# Designing an antibody against a Vibrio DUF2635 protein

Target, a DUF2635 domain-containing protein from Vibrio: MNKAKTANAPKTELILAPNKGLLVRHPDGKPLSKEGEKVKRTAYWVRRLKDKSVIELEKLPEKKAVEAKTPTEDAKA

Starting antibody Fv: VH: QVQLVQSGAEVKKPGSSVKVSCKASGYTFSGDESHWVRQAPGQGLEWIGYIDAEKGMLEYNQKFKDKATITADESTNTAYMELSSLRSEDTAVYYCARGDTVMEYWGQGTLVTVSS VL: DIQMTQSPSTLSASVGDRVTITCSASSSVYVSHWYQQKPGKAPKLLIYTTSKLASGVPARFSGSGSGTEFTLTISSLQPDDFATYYCHQDYDYPFTFGQGTKVEVK

Folding the sequences together gives this model.
Amino acid sequence: MNKAKTANAPKTELILAPNKGLLVRHPDGKPLSKEGEKVKRTAYWVRRLKDKSVIELEKLPEKKAVEAKTPTEDAKA
Amino acid sequence: QVQLVQSGAEVKKPGSSVKVSCKASGYTFSGDESHWVRQAPGQGLEWIGYIDAEKGMLEYNQKFKDKATITADESTNTAYMELSSLRSEDTAVYYCARGDTVMEYWGQGTLVTVSS
Amino acid sequence: DIQMTQSPSTLSASVGDRVTITCSASSSVYVSHWYQQKPGKAPKLLIYTTSKLASGVPARFSGSGSGTEFTLTISSLQPDDFATYYCHQDYDYPFTFGQGTKVEVK
């Protein structure tokens, strides 16, 4: 196998959420947001990504108005 | 009994390459990392990088990104590190180390001497 | 890069002494690991995740700390304990070791 071809400007941050049905914690013990949150690309988080405890998001979910509910959001729960 | 056995000492000329092997036995490597660490004569320990082929992890200390190439052969339970464009300051003992999330098992070290 | 700084660099001690080695990280690493190395030998894992003893490590070894400050303690030094000790962080890339603490005969 040749050297990995991931040598472009390395990411310094990841946007992560727990994989479905998992409780995932920061190194200090606080829960990782189920909606996703921005974290530093540390070995801690890279290992969680590779063992599939978390998934990577492209961006944070857009906040929704409190008054508006859709059937798809209810079905998601 | 877990054992990591590295290839023997090498004497190389500047500008050449060397490939060090590290074969594990008595150990199922599923889910663990294979690390490389160097120690120049009389100096401390310096992390080079690691591979976990099963989980698709390959990370380098940026200092060694253009010097070292880490690979693994799961079928023979062997990790490799190739050092290119050798210089005298690359003279060191190179250790392999393995473990799930911590370097628990260490090879005996491979002395690479780079001299004219 | 997270720098791990050990104190002292060299420590002279006698069998039976209580030995304390400290390790300070330049930024939070949450845990530290500790390795023992004797001349001509590979490093040996002593303590992982700050305070957990590796397999076969005598109970006279202990570790503590959090965040940026970590301590290795040998409660009663034995002849087998004269060696160099390294702290290590694997929280952020690149992984780094302290510069080492040599524990030698007084």
């Amino acid at each position: 196998m040749n050297k990995a071809k991931t040598a472009n400007a390395p990411k310094t941050e990841l946007i992560l959420a727990p994989n479905k049905g998992l409780l995932v914690r920061h190194p200090d013990g606080k829960p990782l947001s189920k909606e996703g949150e921005k974290v530093k690309r540390t070995a801690y988080w890279v290992r969680r990504l590779k063992d599939k405890s978390v998934i990577e998001l492209e961006k944070l979910p857009e906040k929704k108005a409190v008054e508006a509910k859709t059937p798809t959001e209810d079905a998601k729960a | 009994q877990v054992q990591l056995v590295q290839s023997g000492a090498e004497v190389k000329k500047p500008g050449s390459s060397v490939k060090v092997s590290c074969k594990a036995s008595g150990y199922t490597f599923s889910g663990d990392e294979s690390h490389w660490v160097r120690q120049a004569p009389g100096q401390g320990l310096e992390w080079i990088g690691y591979i976990d082929a099963e989980k698709g992890m390959l990370e380098y200390n940026q200092k060694f990104k253009d010097k070292a190439t880490i690979t693994a052969d799961e079928s023979t339970n062997t990790a490799y590190m190739e050092l290119s464009s050798l210089r005298s300051e690359d003279t060191a003992v190179y250790y392999c180390a393995r473990g799930d999330t911590v370097m628990e098992y260490w090879g005996q070290g491979t002395l690479v001497t780079v001299s004219s | 890069d997270i720098q791990m700084t050990q104190s002292p660099s060299t420590l002279s001690a006698s069998v039976g002494d209580r030995v304390t080695i400290t390790c300070s990280a330049s930024s939070s690493v949450y845990v530290s690991h500790w390795y023992q190395q004797k001349p001509g030998k590979a490093p040996k894992l002593l303590i992982y995740t700050t305070s957990k003893l590796a397999s076969g490590v005598p109970a006279r070894f202990s570790g503590s700390g959090s965040g940026t400050e970590f301590t290795l303690t040998i409660s009663s030094l034995q002849p087998d304990d004269f060696a160099t000790y390294y702290c290590h962080q694997d929280y952020d890339y690149p992984f780094t070791f302290g510069q080492g603490t040599k524990v030698e005969v007084k």

The site combines a target helix bearing A43, Y44, V46, R47 and K50 with nearby K40, R41, T42 and P27. Antibody residues carry H: or L: for the heavy or light chain, numbered sequentially along each; target residues have no prefix. All structures here are model-generated, and all effects on binding are predicted from them, not measured.

In the starting design, H:E33 and L:D90 form salt bridges with R47, H:E59 with R41, and L:D92 with K40. Light-chain aromatic rings cover P27 and the start of the helix, while CDR-H2 meets K50.

## Trial 1: H:T101I

Is H:T101I likely to strengthen binding? No, it is predicted to be about neutral, and the starting design stays.

Threonine and isoleucine both only graze R47 from this CDR-H3 position, so the added hydrophobicity seems to find little use. The pose shifts, H:E33 and H:D52 gain salt bridges with K50, and H:M57 meets V46, all without net benefit.

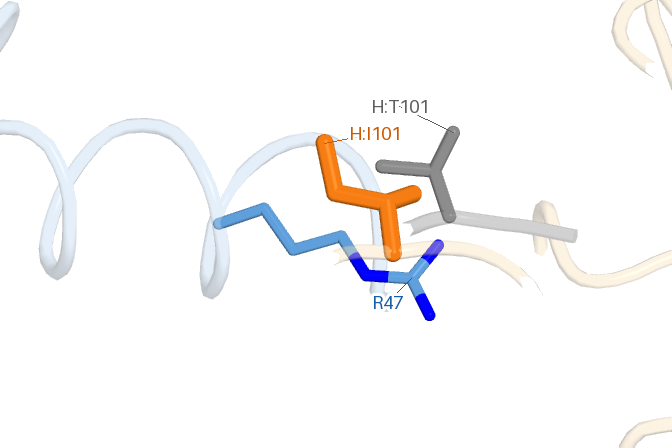
H:T101I beside target R47, with the old side chain gray, the new one orange and the target blue. In every panel, a dashed line is a polar contact in that particular model; the description keeps to bonds found in a majority of the models.

## Trial 2: L:Y93M

Would L:Y93M make the antibody bind any differently? Yes, far more weakly in the prediction, so it is dropped.

L:Y93 in CDR-L3 rests against T42, A43 and V46. With methionine, the antibody cannot be placed reliably on the target. A flexible side chain probably cannot replace the broad, rigid ring over these small residues.

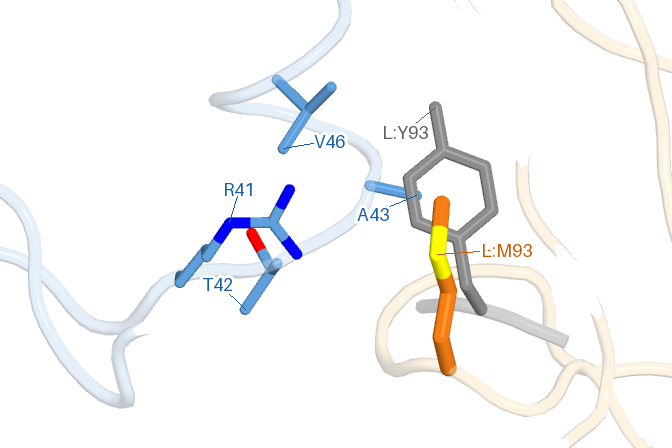
L:Y93M with target R41, T42, A43 and V46.

## Trial 3: H:Y50A, H:K55G and L:Y30T

Do H:Y50A, H:K55G and L:Y30T together sacrifice binding strength? Yes, predicted strength falls, and none is kept.

In CDR-H2, H:Y50 brushes R47 and H:K55 brushes K50; their small replacements make no lasting contact. In CDR-L1, L:T30 still meets P27, as the tyrosine does. The H:E33 and H:D52 bridges to K50 reappear, but H:M57 leaves K50 and L:Y93 leaves V46. Reduced packing may be the cost, though no single mutation can be blamed.

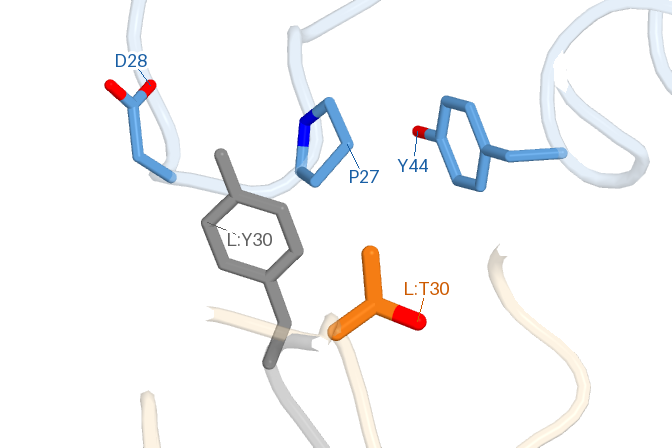
L:Y30T with target P27, D28 and Y44.

## Trial 4: H:G56Q, H:T101Y and L:F95A

A variant with H:G56Q, H:T101Y and L:F95A binds about as well as the best design so far: true or false? False; it is predicted to bind worse and is set aside.

In a shifted pose, H:Y101 lies against R47, H:T71 reaches K3, and H:E33 and H:D52 pair with K50. However, the backbone hydrogen bond from H:G56 to K50 disappears, with glutamine merely skimming A4 and K5. L:A95 loses the phenylalanine's contact with A43, and L:D92 comes off T42. Together, the losses appear to outweigh the gains.

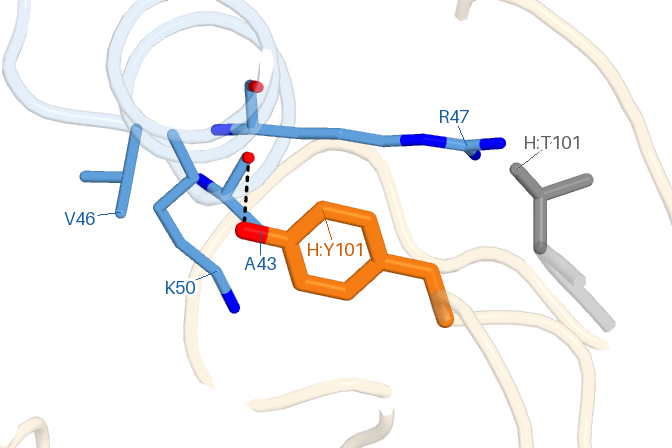
H:T101Y with target A43, V46, R47 and K50.

## Trial 5: L:Y30H, L:Y91N and L:F95Y

Do L:Y30H, L:Y91N and L:F95Y give a tighter or a looser binder? A far looser one is predicted, so the starting design stays.

L:Y30 covers P27, and L:F95 covers A43. L:Y91 sits among P27, T42 and Y44, its backbone hydrogen-bonded to that of A43. The variant has no dependable pose. Altering these rings at once plausibly disrupts the aromatic surface, but their separate effects are unknown.

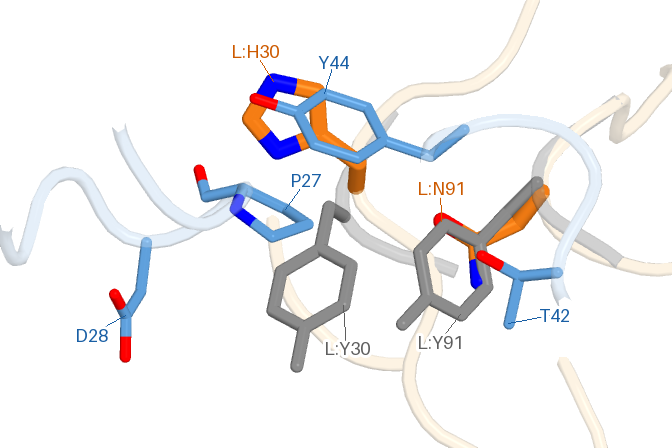
L:Y91N and L:Y30H, laid onto the earlier design's pose, with target P27, D28, T42 and Y44.

## Trial 6: L:D92H

Is L:D92H likely to strengthen binding? No, it is predicted to weaken it greatly and is discarded.

L:D92 in CDR-L3 pairs with K40 and leans on T42. Histidine is bulkier and mostly uncharged, so it probably cannot hold the lysine. The variant's placement is too uncertain to show its contacts.

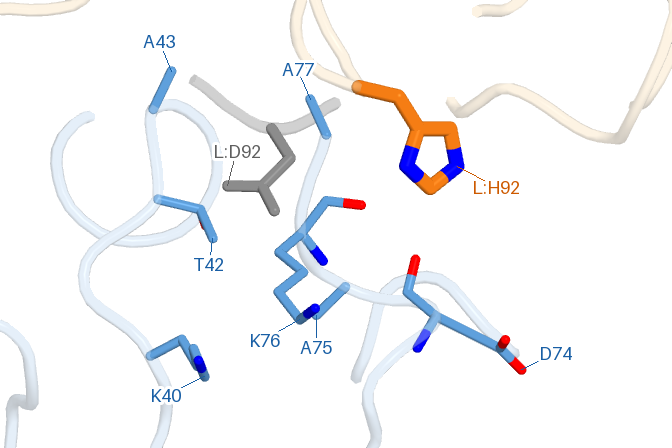
L:D92H with target K40, T42, A43 and D74 to A77.

## Trial 7: L:Y91F

Would L:Y91F make the antibody bind any differently? Yes, it is predicted to bind more strongly, and this becomes the best design so far.

Without its hydroxyl, the ring gives up T42 but stays against P27 and Y44. The backbone keeps its hydrogen bond to A43 and adds one to the backbone of Y44, suggesting that a nonpolar ring settles better here. H:E33 and H:D52 also bridge to K50, but those bridges accompany neutral and worse outcomes too, so they are unlikely to be the whole explanation.

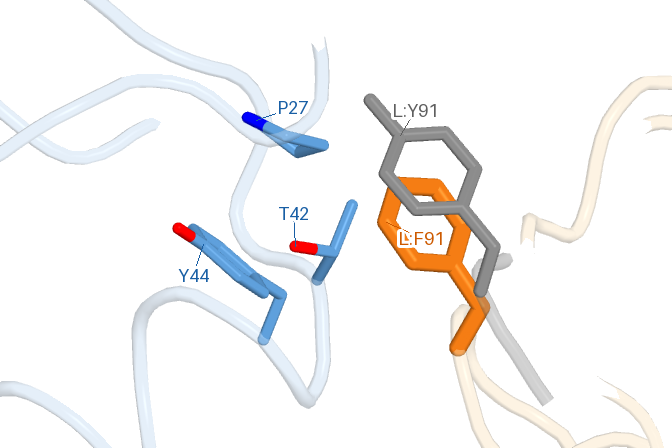
L:Y91F with target P27, T42 and Y44.

## Trial 8: L:D92S

Does L:D92S sacrifice binding strength? Yes, a great deal in the prediction, so aspartate stays.

The pose shifts, and serine only grazes T42 and A43, with no salt bridge to K40. Since a small residue also fares badly, the missing charge is a likelier cause than bulk.

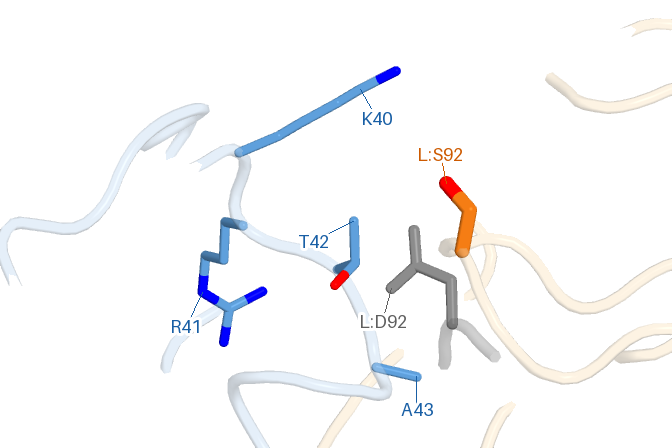
L:D92S with target K40, R41, T42 and A43.

## Trial 9: H:K55R

The H:K55R variant and the best design so far bind about equally: true or false? False; the variant is computed to bind worse and is not kept.

H:K55 now lies against K50. Arginine does too, but brings its positive charge close to the target's, which may cause repulsion. The pose also shifts, moving L:Y30 from P27 to Y44.

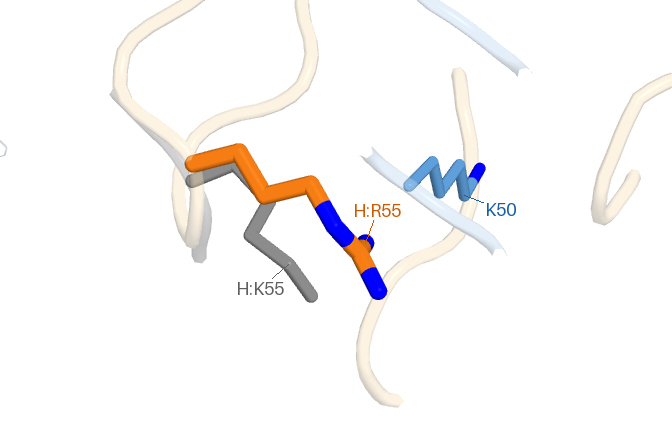
H:K55R beside target K50, with the old binder laid onto the new pose.

## Trial 10: H:A53P, H:K55F and L:F95L

Is the variant with H:A53P, H:K55F and L:F95L a tighter or a looser binder? Looser, by prediction, and the set is dropped.

In a shifted pose, H:P53 brushes N2, where alanine has no regular partner, and H:F55 keeps the contact with K50. L:F95 rests on A43 and R47 in the best design so far, whereas leucine hardly reaches A43. That loss may matter, as may proline's constraint on CDR-H2; this trial cannot separate them.

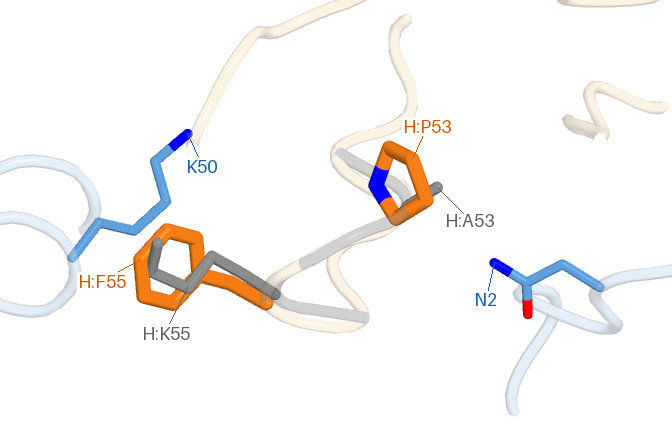
H:K55F and H:A53P near target N2 and K50, with the old binder laid onto the new pose.

## Trial 11: H:G31N, H:Y50L and L:F91P

Are H:G31N, H:Y50L and L:F91P likely to strengthen binding? No, they are predicted to weaken it severely, and the variant is rejected.

Beforehand, H:G31 has no stable contact and H:Y50 lightly touches V46 and K50. Afterwards, no reliable pose emerges. L:F91P is a natural suspect, though unproven: proline removes the ring that covers P27 and Y44, and constrains a backbone that hydrogen-bonds to A43 and Y44.

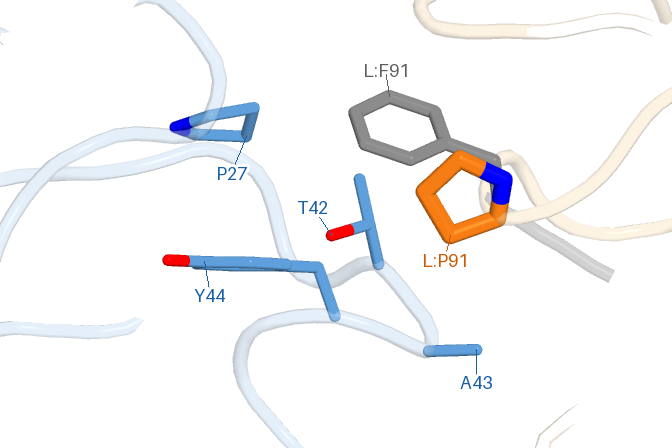
L:F91P with target P27, T42, A43 and Y44.

## Trial 12: H:T28I, H:G31N and H:K55F

Would H:T28I, H:G31N and H:K55F change how well the antibody binds? Yes, predicted binding is stronger, and all three are carried forward.

In CDR-H1, position H:28 has no lasting target contact before or after, and H:N31 just reaches K50. H:F55 covers L49 as well as K50. Replacing a positive charge with a ring suited to leucine and the lysine's hydrocarbon stem is a plausible benefit. Still, no trial isolates H:K55F, and it also appears in the losing set of trial 10.

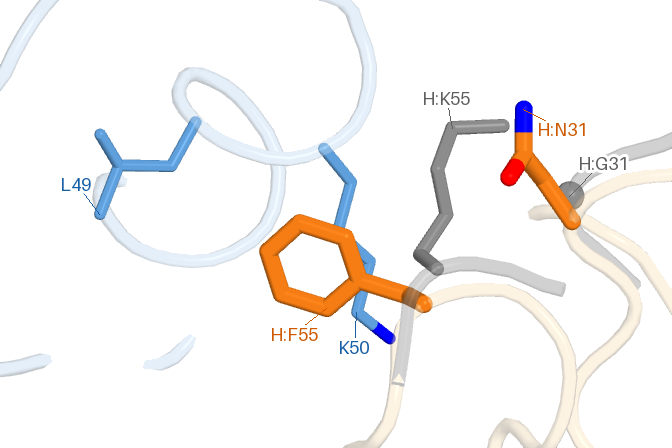
H:K55F and H:G31N with target L49 and K50.

## Trial 13: L:D92L

Does L:D92L sacrifice binding strength? Yes, the predicted loss is large, and the mutation is dropped.

Leucine holds neither K40 nor T42. As the pose shifts, L:F91 loses its backbone hydrogen bond with Y44 and L:Y93 leaves T42. The aspartate may therefore help position its CDR-L3 neighbors as well as supply a charge.

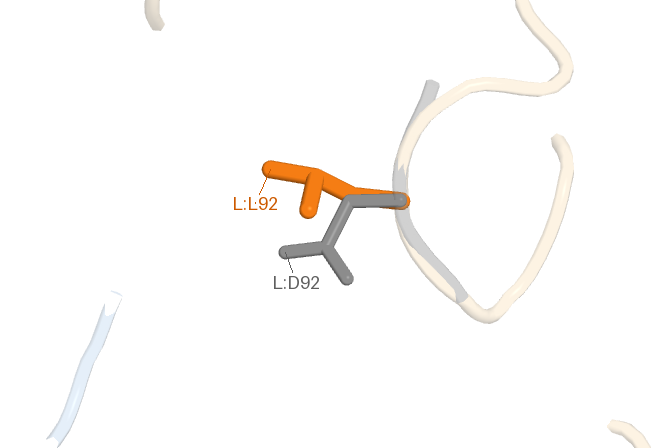
L:D92L, with the old binder laid onto the new pose and no target residue near enough to draw.

## Trial 14: H:N31Y, H:F55Y and L:Y30L

With H:N31Y, H:F55Y and L:Y30L, binding stays about the same: true or false? False; it is predicted to be far worse, and none is kept.

The pose shifts. H:Y31 skims K52 in addition to K50, H:Y55 still covers L49 and K50, and L:L30 keeps P27 while trading the tyrosine's contact with D28 for Y44. These modest changes do not explain so large a drop.

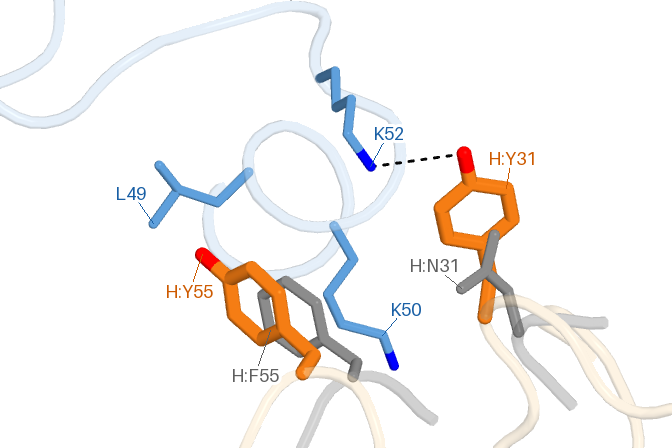
H:F55Y and H:N31Y with target L49, K50 and K52.

## Trial 15: H:E54D, H:L58I and L:V31I

Relative to the best design so far, do H:E54D, H:L58I and L:V31I give a tighter or a looser binder? A tighter one is predicted, and all three are kept.

None of these CDR-H2 and CDR-L1 positions touches the target consistently, before or after, so contacts do not account for the gain. The conservative swaps might adjust the loops bearing H:F55, H:M57 and L:Y30.

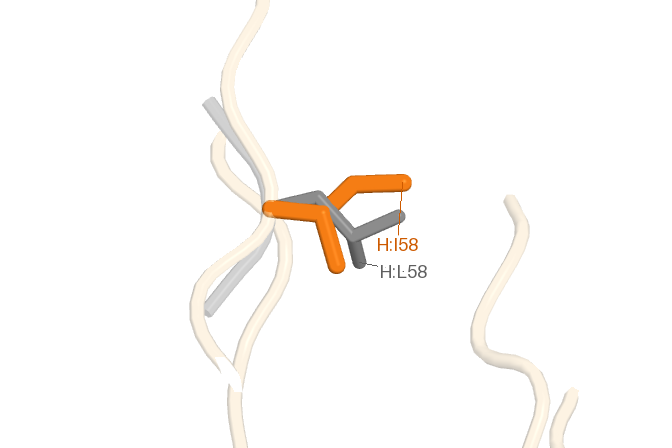
H:L58I, with no target residue near enough to draw.

## The resulting design

The overall best is the variant from trial 15: VH: QVQLVQSGAEVKKPGSSVKVSCKASGYIFSNDESHWVRQAPGQGLEWIGYIDADFGMIEYNQKFKDKATITADESTNTAYMELSSLRSEDTAVYYCARGDTVMEYWGQGTLVTVSS VL: DIQMTQSPSTLSASVGDRVTITCSASSSVYISHWYQQKPGKAPKLLIYTTSKLASGVPARFSGSGSGTEFTLTISSLQPDDFATYYCHQDFDYPFTFGQGTKVEVK

It carries H:T28I, H:G31N, H:E54D, H:K55F, H:L58I, L:V31I and L:Y91F. Its interface is modelled with confidence, and it is predicted to bind far better than the starting design.

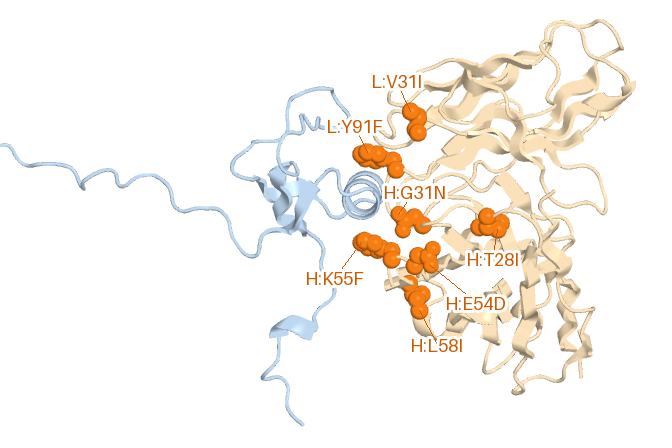
The final complex, with the target pale blue, the binder pale orange and side chains that differ from the start as orange spheres.

## What this target wants from a binder

The predictions favor acidic side chains facing the target's basic ones: H:E33 at R47 and K50, H:D52 at K50, H:E59 at R41, L:D90 at R47 and L:D92 at K40. Only L:D92 is tested directly, and histidine, serine and leucine all fare far worse there.

They also favor aromatic rings over P27 and the helix. Single mutations support phenylalanine over tyrosine at L:91, whose backbone bonds to A43 and Y44, and tyrosine over methionine at L:93. Support for L:Y30 on P27 and D28, L:F95 on A43, H:F55 on L49 and K50, and H:Y50, which ends up hydrogen-bonded to K50, comes only from combined mutations.

The predictions argue against removing the charge at L:92, putting arginine at H:55 beside K50, and trading the light chain's contacting rings for smaller or more flexible side chains.